Substitutions in a nanobody against the TubC docking domain

The target is the TubC N-terminal docking domain-containing protein from Pseudomonas.

Target sequence: MTTTEVLNMAVGDGVVLKLDGINLIWSADHQPPNELLSELKAHKPAIVQALRRQWLVGVAALLECEPAYLLEQEFIDHHDLDEQCGISPHYAARLIRSHPKWPHL

Starting nanobody, numbered sequentially along the chain: QVQLVESGGGLVQAGGSLRLSCAASGNILGFGVMGWYRQTPGSQRELVATIFSLFGAYAGNTNYVDSVKGRFTISGDNAKNTVYLQMSSLKPEDTAVYYCNLVGIDIDNPDDYDYWGQGTQVTVSS

Here is the predicted structure of the unmutated complex.
Amino acid sequence: MTTTEVLNMAVGDGVVLKLDGINLIWSADHQPPNELLSELKAHKPAIVQALRRQWLVGVAALLECEPAYLLEQEFIDHHDLDEQCGISPHYAARLIRSHPKWPHL
Amino acid sequence: QVQLVESGGGLVQAGGSLRLSCAASGNILGFGVMGWYRQTPGSQRELVATIFSLFGAYAGNTNYVDSVKGRFTISGDNAKNTVYLQMSSLKPEDTAVYYCNLVGIDIDNPDDYDYWGQGTQVTVSS
Repeated sequence: MTTTEVLNMAVGDGVVLKLDGINLIWSADHQPPNELLSELKAHKPAIVQALRRQWLVGVAALLECEPAYLLEQEFIDHHDLDEQCGISPHYAARLIRSHPKWPHL
Repeated sequence: QVQLVESGGGLVQAGGSLRLSCAASGNILGFGVMGWYRQTPGSQRELVATIFSLFGAYAGNTNYVDSVKGRFTISGDNAKNTVYLQMSSLKPEDTAVYYCNLVGIDIDNPDDYDYWGQGTQVTVSS
């Protein structure tokens, strides 16, 4: 299965996925099928990377800048992606806006 | 490709309400961030509200700029591939062209390009 197909299966089964740092956490009001859990485990690295990209895009949207700008100016680096994706994009944007080097336009 | 079509704009009296819709052709349930922006003549587009796609860890997470917080609500409907902006307590300064935006993420291939609708005019008379 592709990673997209695994994520669609999880959503269709009512499984909620979250990031806690580098960890993928799931919850549901039932026991998911063993096949789905196996696919989530097999695709975990790709799922984590995709959710980090979504988080970064969300932070950039709130800051009204390009995602690449945050990486190029080092407001966000790979350590931040490993640790910061566990917090809301809104809170992350507030932290970045408060940075002394952030251009206040 | 994703195409976004806004509707629901019009003329309304101050204190009134409107609901904007953004219908997407394609899979809106892909990874991405949906947003509403507005623009007045002579100004740059400004963010109004965002919602994370109904797919992924932050699905349904919403954020608003201060000037609309408590008056506007962004929401989504998976079954209709549609995002809404419910606007209440409208003020003359809310007069603008409202644009729907999707910053899309392709899991299999990078896709960092914005998708924009054509815009819908909202005019709030005093």

All structures and binding effects here are computed estimates that only experiments could confirm.

1. With Phe31→Trp and Phe55→Tyr, does the nanobody retain, exceed or fall short of the binding of its parent, the best design so far? Phe31 in CDR1 rests against target Ala50, Leu51 and Gln54, and Phe55 in CDR2 against target Leu7 and Val11. Result: It is predicted to fall far short. No reliable pose emerges, and the parent stays. These largely nonpolar sites may not accommodate a larger ring or an added hydroxyl, though either substitution could be responsible.

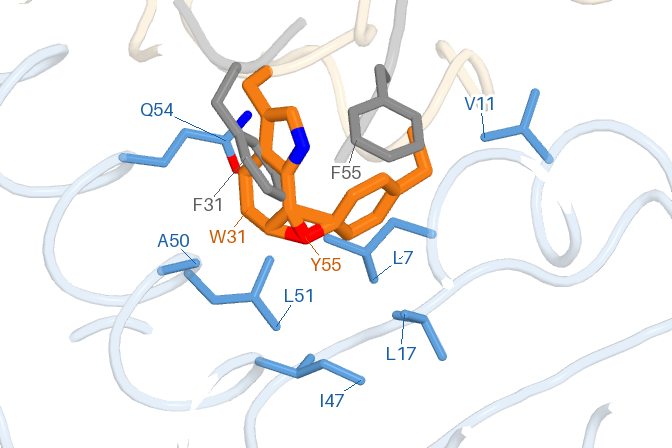
Phe31→Trp and Phe55→Tyr near target Leu7, Val11, Ala50, Leu51 and Gln54, with old side chains gray, new ones orange and target residues blue. Each close-up shows one of several predicted models, with close polar atoms joined by dashes; the text follows the consensus of the predictions, so the two can differ.

2. Should Phe31→Gln with Gly32→Leu be a priority to make? In CDR1, Phe31 covers target Ala50, Leu51 and Gln54, while the Gly32 backbone hydrogen-bonds to that same glutamine. Result: No; predicted binding drops steeply. The variant cannot be placed with confidence. Glutamine gives up a nonpolar ring, and leucine may crowd a spot where glycine lets the backbone approach closely.

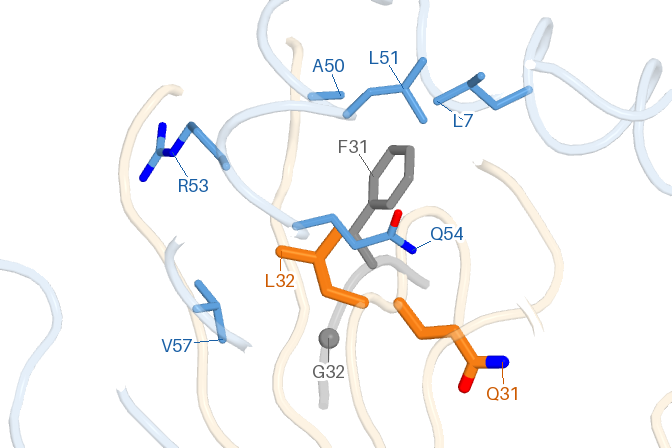
Phe31→Gln and Gly32→Leu beside target Ala50, Leu51, Gln54 and Val57.

3. How does binding shift, if at all, with Val33→Met? This CDR1 valine sits against Val57 and Gly58 on a target helix. Result: It shifts downward in the prediction. No dependable pose is found, so the parent stays. Methionine is also nonpolar, which suggests that shape matters here and compact valine fits the helix better than a long, flexible chain.

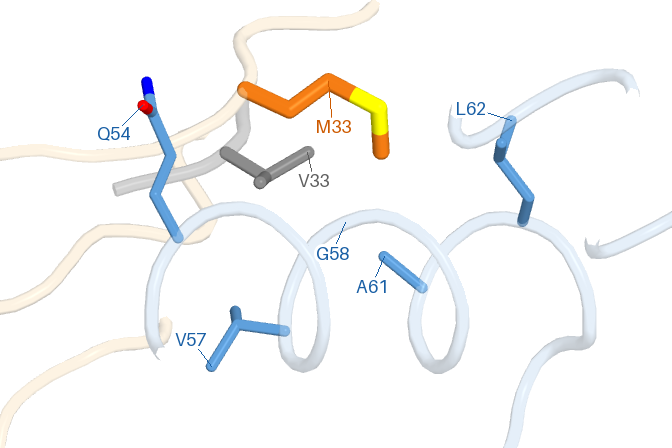
Val33→Met near target Val57, Gly58 and Ala61.

4. Do Phe31→Ser and Ser53→Val belong in affinity maturation? Phe31 lies on the target helix at Ala50, Leu51 and Gln54, and Ser53 in CDR2 hydrogen-bonds to target Gln54. Result: No; they are expected to undermine binding severely. The model settles on no convincing pose. Losing the ring, the serine hydroxyl or both probably weakens the hold around target Gln54.

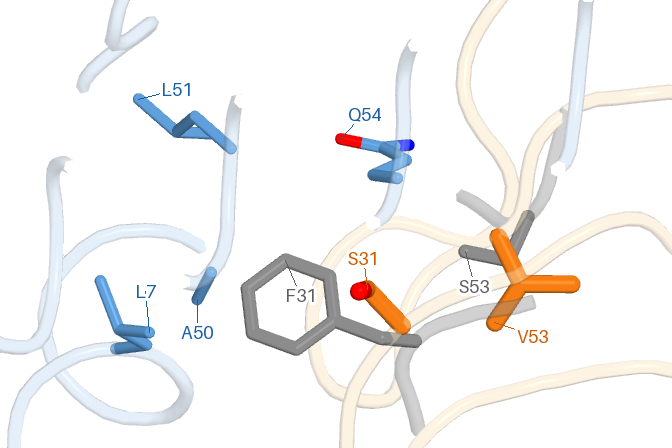
Phe31→Ser and Ser53→Val around target Leu7, Ala50, Leu51 and Gln54.

5. Does Asp108→Phe with Pro110→Leu match, beat or trail the parent? Both sit in CDR3, where Asp108 only grazes target Thr4 and Pro110 only grazes target Arg53. Result: It trails far behind in predicted binding. The pose is uncertain and the pair is dropped. Such faint contacts explain little, though a nonpolar ring may be a poor neighbor for the target's threonines.

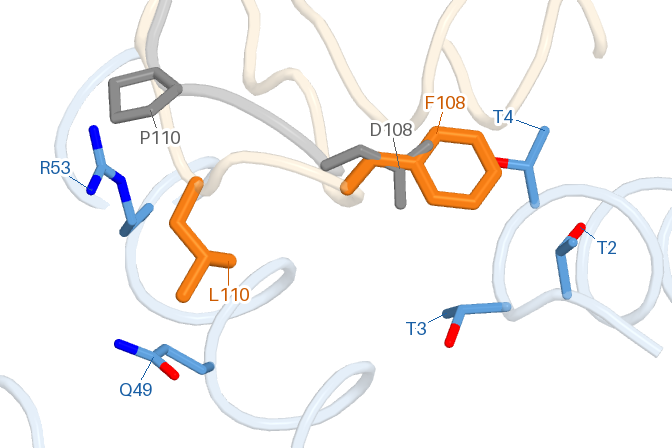
Asp108→Phe and Pro110→Leu near target Thr3, Thr4, Gln49 and Arg53.

6. Is Leu54→Asp with Ile107→Val worth prioritizing? The nanobody's Leu54, in CDR2, has no consistent target contact, and Ile107 in CDR3 leans on target Thr3 and Ala50. Result: Yes; predicted binding rises sharply, and this becomes the parent. Nanobody Asp54 touches and hydrogen-bonds to target Gln54, while Val107 adds target Thr4 and Leu7 to its neighbors. Nanobody Ser53 gains a backbone hydrogen bond to target Gln54, and Asp108 engages target Thr3 and the Thr4 backbone, although Ile105 leaves target Val57. A new polar partner and closer seating of CDR3 may both help, but their shares cannot be separated.

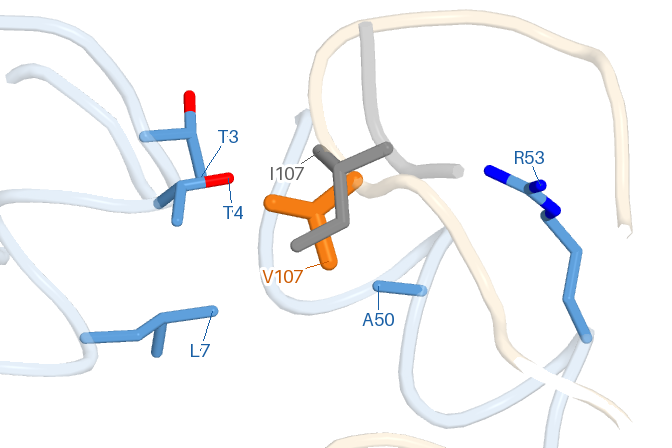
Ile107→Val among target Thr3, Thr4, Leu7 and Ala50.

7. Which way, if any, does binding move with Asp54→Thr and Gly56→Ser? In CDR2, Asp54 touches and hydrogen-bonds to target Gln54, and Gly56 brushes target Leu17. Result: Computed binding moves far downward. There is no trustworthy pose, and the parent stands. Threonine may be unable to reproduce the aspartate's hydrogen bond, though an effect of serine on the loop cannot be excluded.

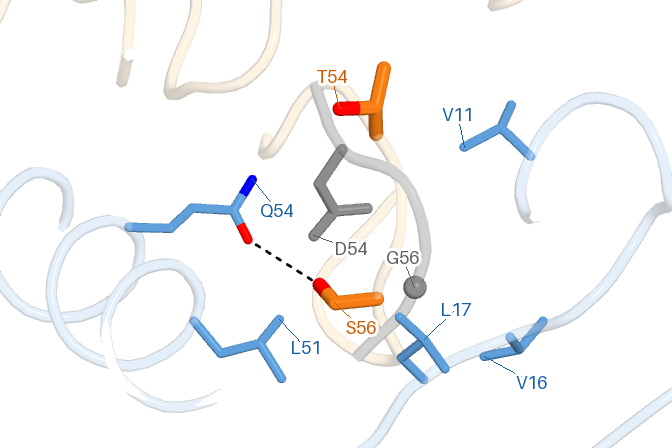
Asp54→Thr and Gly56→Ser near target Leu17, Leu51 and Gln54.

8. Should Gly56→Arg and Tyr58→Phe go into affinity maturation? Gly56 has only a glancing contact with target Leu17, while Tyr58, also in CDR2, rests on target Trp55 and hydrogen-bonds to the target's Cys85 backbone. Result: They are optional; predicted binding is about the same, and the parent is kept. Arg56 lies against target Val11 and nanobody Ile105 picks up target Ala50, but Phe58 makes no steady contact. Gains and losses may cancel, or neither position may matter much.

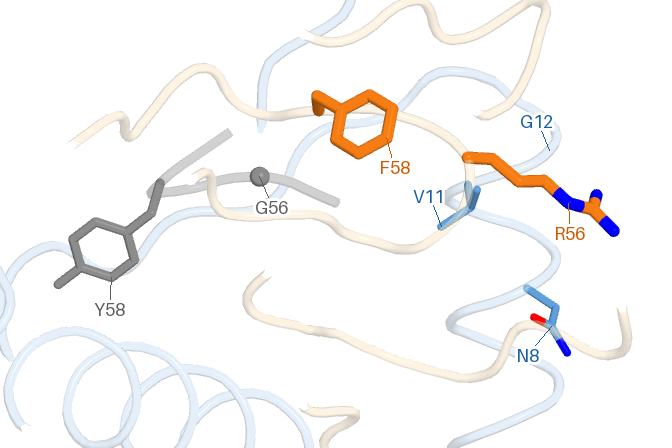
Gly56→Arg and Tyr58→Phe with target Asn8, Val11 and Gly12, the old binder laid onto the new pose.

9. Does Phe55→Leu retain, exceed or fall short of the parent's binding? This CDR2 ring now spans Leu7, Asn8 and Val11 on the target's first helix. Result: It is predicted to fall well short. No credible pose is obtained, and the parent stays. Leucine is nonpolar too, so the site probably needs the breadth and flatness of the phenyl ring.

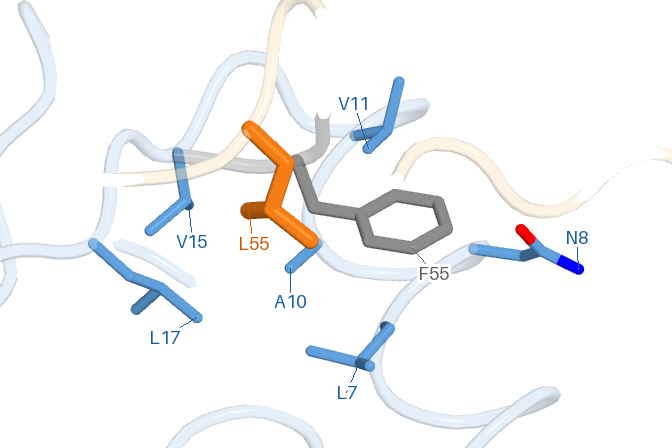
Phe55→Leu beside target Leu7, Asn8 and Val11.

10. Does Ala57→Phe with Asp112→Leu deserve priority? Ala57 in CDR2 forms a backbone-to-backbone hydrogen bond with target Leu17 and touches target Lys18 and Leu51. Asp112 in CDR3 makes a salt bridge with target Arg53. Result: No; modelled binding falls heavily. The complex has no reliable arrangement. Leucine cannot form the salt bridge, and phenylalanine may push CDR2 off the target strand.

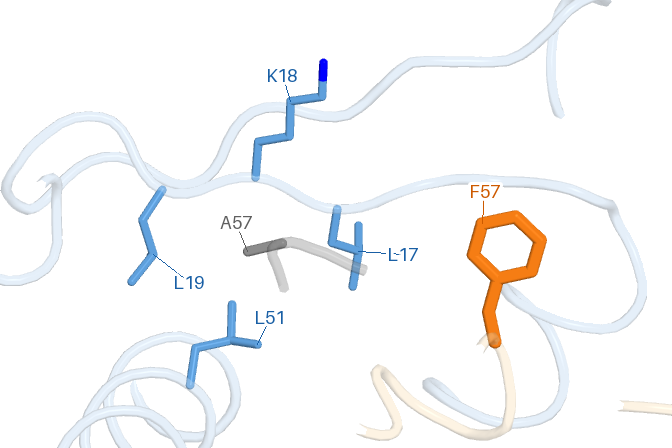
Ala57→Phe near target Leu17, Lys18 and Leu51, the variant laid onto the earlier design's pose.

11. What shift, if any, comes from Pro110→Leu alone? The CDR3 proline makes only marginal contact with target Arg53. Result: Predicted binding shifts downward, so the parent is unchanged. Leu110 reaches target Gln49, but the nanobody repositions. Its Phe31 leaves target Ala50, Leu51 and Gln54 for Thr4 and Leu7, and its Phe55 meets target Leu51. In this parent, the new contact apparently does not repay the displacement of Phe31.

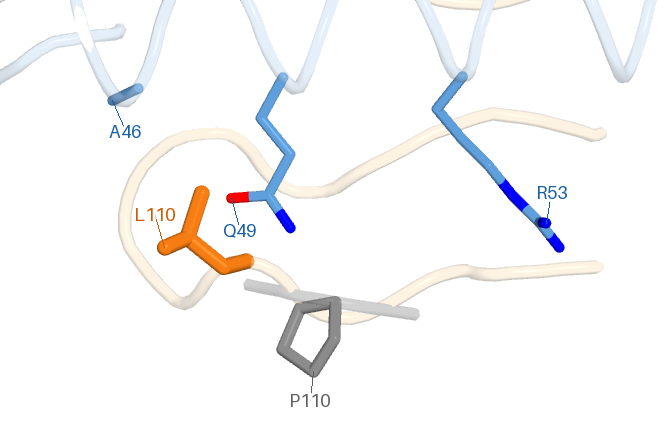
Pro110→Leu near target Ala46, Gln49 and Arg53.

12. Is Asp108→Thr one to include in affinity maturation? This CDR3 aspartate now touches target Thr3 and hydrogen-bonds to the backbone of target Thr3 and Thr4, as well as to the Thr4 side chain. Result: No; it is expected to weaken binding greatly. The pose becomes unreliable. The two threonines begin a helix, where exposed backbone NH groups welcome a negative charge. Aspartate probably caps this end in a way that neutral threonine cannot.

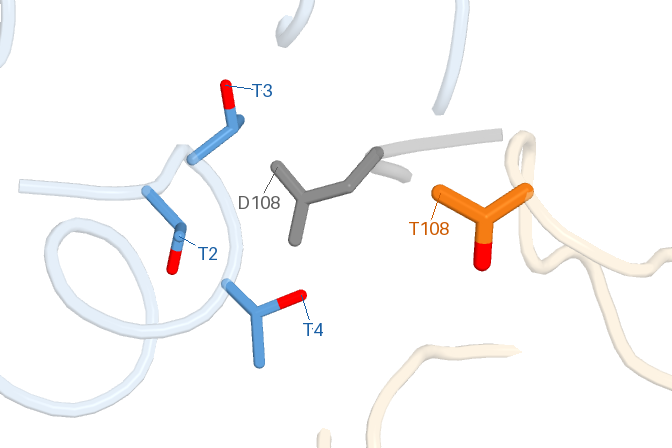
Asp108→Thr by target Thr2, Thr3 and Thr4, the variant laid onto the earlier design's pose.

13. Does Ala57→Phe with Ile105→Ala equal, surpass or lag the parent? Ala57 pairs its backbone with target Leu17 and touches target Lys18 and Leu51, while Ile105 in CDR3 lies across target Arg53 and Gln54. Result: It lags far behind in predicted binding. No firm placement emerges. Phe57 also featured in round 10, which casts suspicion on its bulk, but trimming Ile105 removes packing surface and could be costly too.

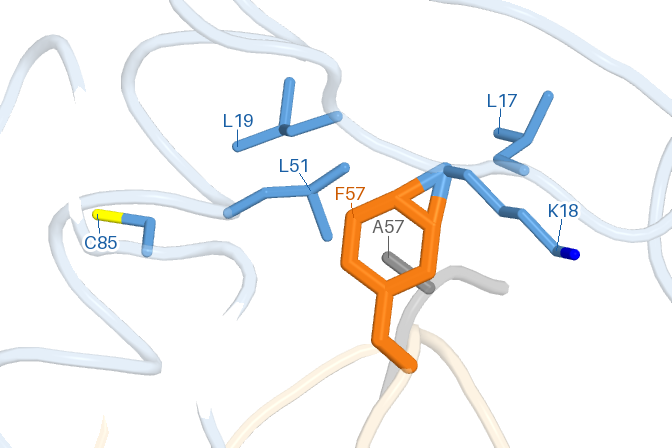
Ala57→Phe near target Leu17, Lys18, Leu19 and Leu51.

14. Should Leu29→Glu be prioritized? This CDR1 leucine makes no lasting contact with the target. Result: Yes; predicted binding rises, and the variant becomes the parent. Glu29 hydrogen-bonds to target Asn8. Nanobody Phe31 gains target Leu7 and Val33 gains target Gly58, while Asp108 stops packing against target Thr3. Glutamate probably has the reach and polarity to use an amide that leucine cannot hydrogen-bond to.

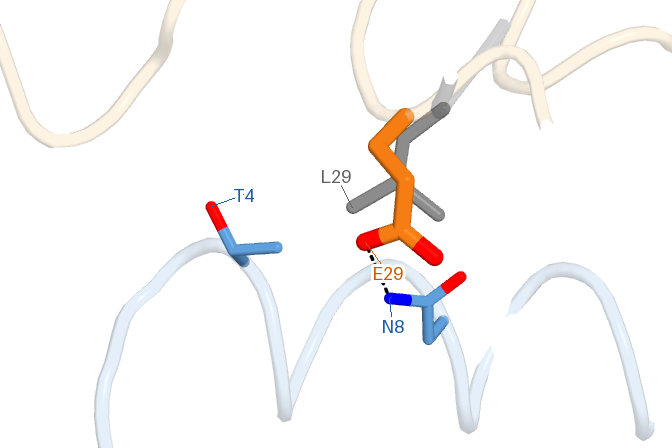
Leu29→Glu near target Thr4 and Asn8.

15. How does binding respond, if at all, to Pro110→Leu with Asp112→Glu? In this parent's CDR3, Pro110 has no steady target partner, and Asp112 forms a salt bridge with target Arg53. Result: Computed binding shifts upward, making this the new parent. Leu110 settles against target Gln49 and Ala50, and Glu112 keeps the salt bridge. The longer acid may give the loop room to seat the leucine, which was unfavorable alone in round 11. However, Glu29 has also arrived since then, so the cause remains open.

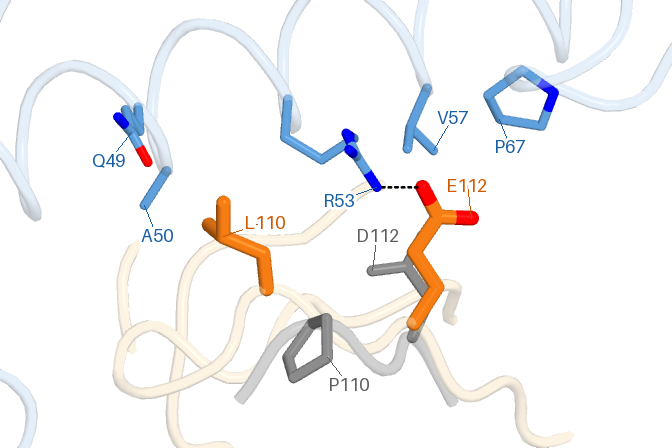
Pro110→Leu and Asp112→Glu beside target Gln49, Ala50 and Arg53.

16. Should affinity maturation take in Phe31→Asn? The CDR1 ring now bridges two target helices, contacting Leu7, Ala50, Leu51 and Gln54. Result: No; it is predicted to reduce binding, and the parent stays. Asn31 scarcely reaches target Gln54, and the nanobody slides toward target Ala61, Leu62 and His90. Its Glu29 and Gly32 lose their hydrogen bonds, and its Val33 leaves target Val57. The ring appears to anchor CDR1, consistent with the losses in rounds 1, 2 and 4.

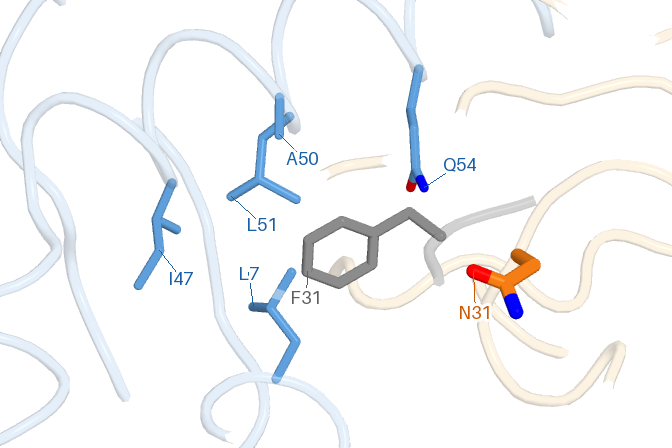
Phe31→Asn among target Leu7, Ala50, Leu51 and Gln54.

17. Does Thr50→Val with Leu110→Phe retain, exceed or fall short of the parent's binding? Thr50 in CDR2 skims target Ala61, and Leu110 in CDR3 rests on target Gln49 and Ala50. Result: It falls far short in the prediction and is set aside. Val50 only brushes target Ala61 and Leu62, while Phe110 keeps target Gln49 but trades Ala50 for Ala46. These modest changes do not explain so large a loss.

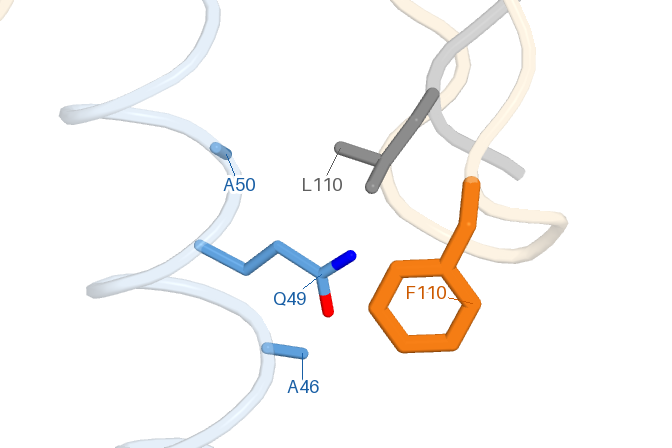
Leu110→Phe near target Ala46, Gln49 and Ala50.

18. Should Glu29→Phe with Ala57→Asn be high on the list to make? Glu29 in CDR1 hydrogen-bonds to target Asn8, and Ala57 in CDR2 now just grazes target Val11. Result: No; predicted binding falls sharply, and the parent stands. Phe29 lands on target Leu7 and Val11, and Asn57 touches target Leu19 and hydrogen-bonds to its backbone. The pose moves, however, breaking the nanobody's links from Gly32 to target Gln54, Val33 to target Val57 and Phe52 to target Trp55. The new peripheral contacts seem to come at the expense of central ones.

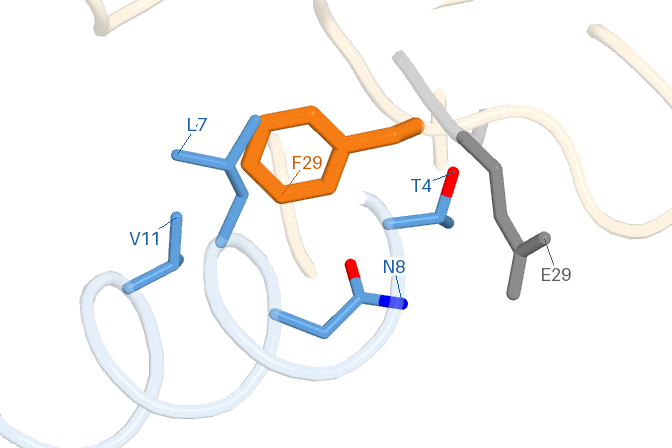
Glu29→Phe near target Thr4, Leu7, Asn8 and Val11.

The best design overall comes from round 15 and carries Leu29→Glu, Leu54→Asp, Ile107→Val, Pro110→Leu and Asp112→Glu. It is predicted to bind far better than the starting nanobody, with a confidently modelled interface.

Final sequence: QVQLVESGGGLVQAGGSLRLSCAASGNIEGFGVMGWYRQTPGSQRELVATIFSDFGAYAGNTNYVDSVKGRFTISGDNAKNTVYLQMSSLKPEDTAVYYCNLVGIDVDNLDEYDYWGQGTQVTVSS

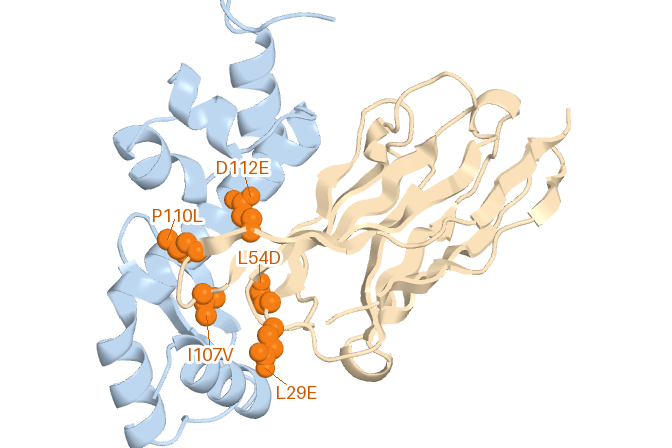
The whole final complex, with the target pale blue, the nanobody pale orange and side chains that differ from the start as orange spheres.

On this target, the predictions favor closely fitted nonpolar side chains along the helices. Phenylalanine at nanobody position 31 covers target Leu7, Ala50, Leu51 and Gln54, and phenylalanine at 55 covers target Thr4, Leu7, Asn8 and Val11. Compact valines suit positions 33 and 107, with Ile105 lying across target Arg53 and Gln54. Nanobody Leu47, Phe52, Asn63, Lys69 and Val103 extend the interface toward target Val57, Leu62, Pro89 and His90, but were never varied.

The predictions also favor acidic side chains with specific partners: Glu29 for target Asn8, Asp54 for target Gln54, Asp108 for the helix start at target Thr3 and Thr4, and Glu112 for target Arg53. Target Gln54 is a hub that also hydrogen-bonds to the backbone of nanobody Gly32 and Ser53. Leucine at nanobody position 110 is favored only in the company of Glu29 and Glu112.

They disfavor replacing Phe31 or Phe55, lengthening Val33 and removing the charge of Asp108. Larger residues at nanobody positions 32 and 57 also look risky, although they appear only in paired substitutions. Above all, they disfavor new edge contacts that pull CDR1 away from the target helix around Gln54.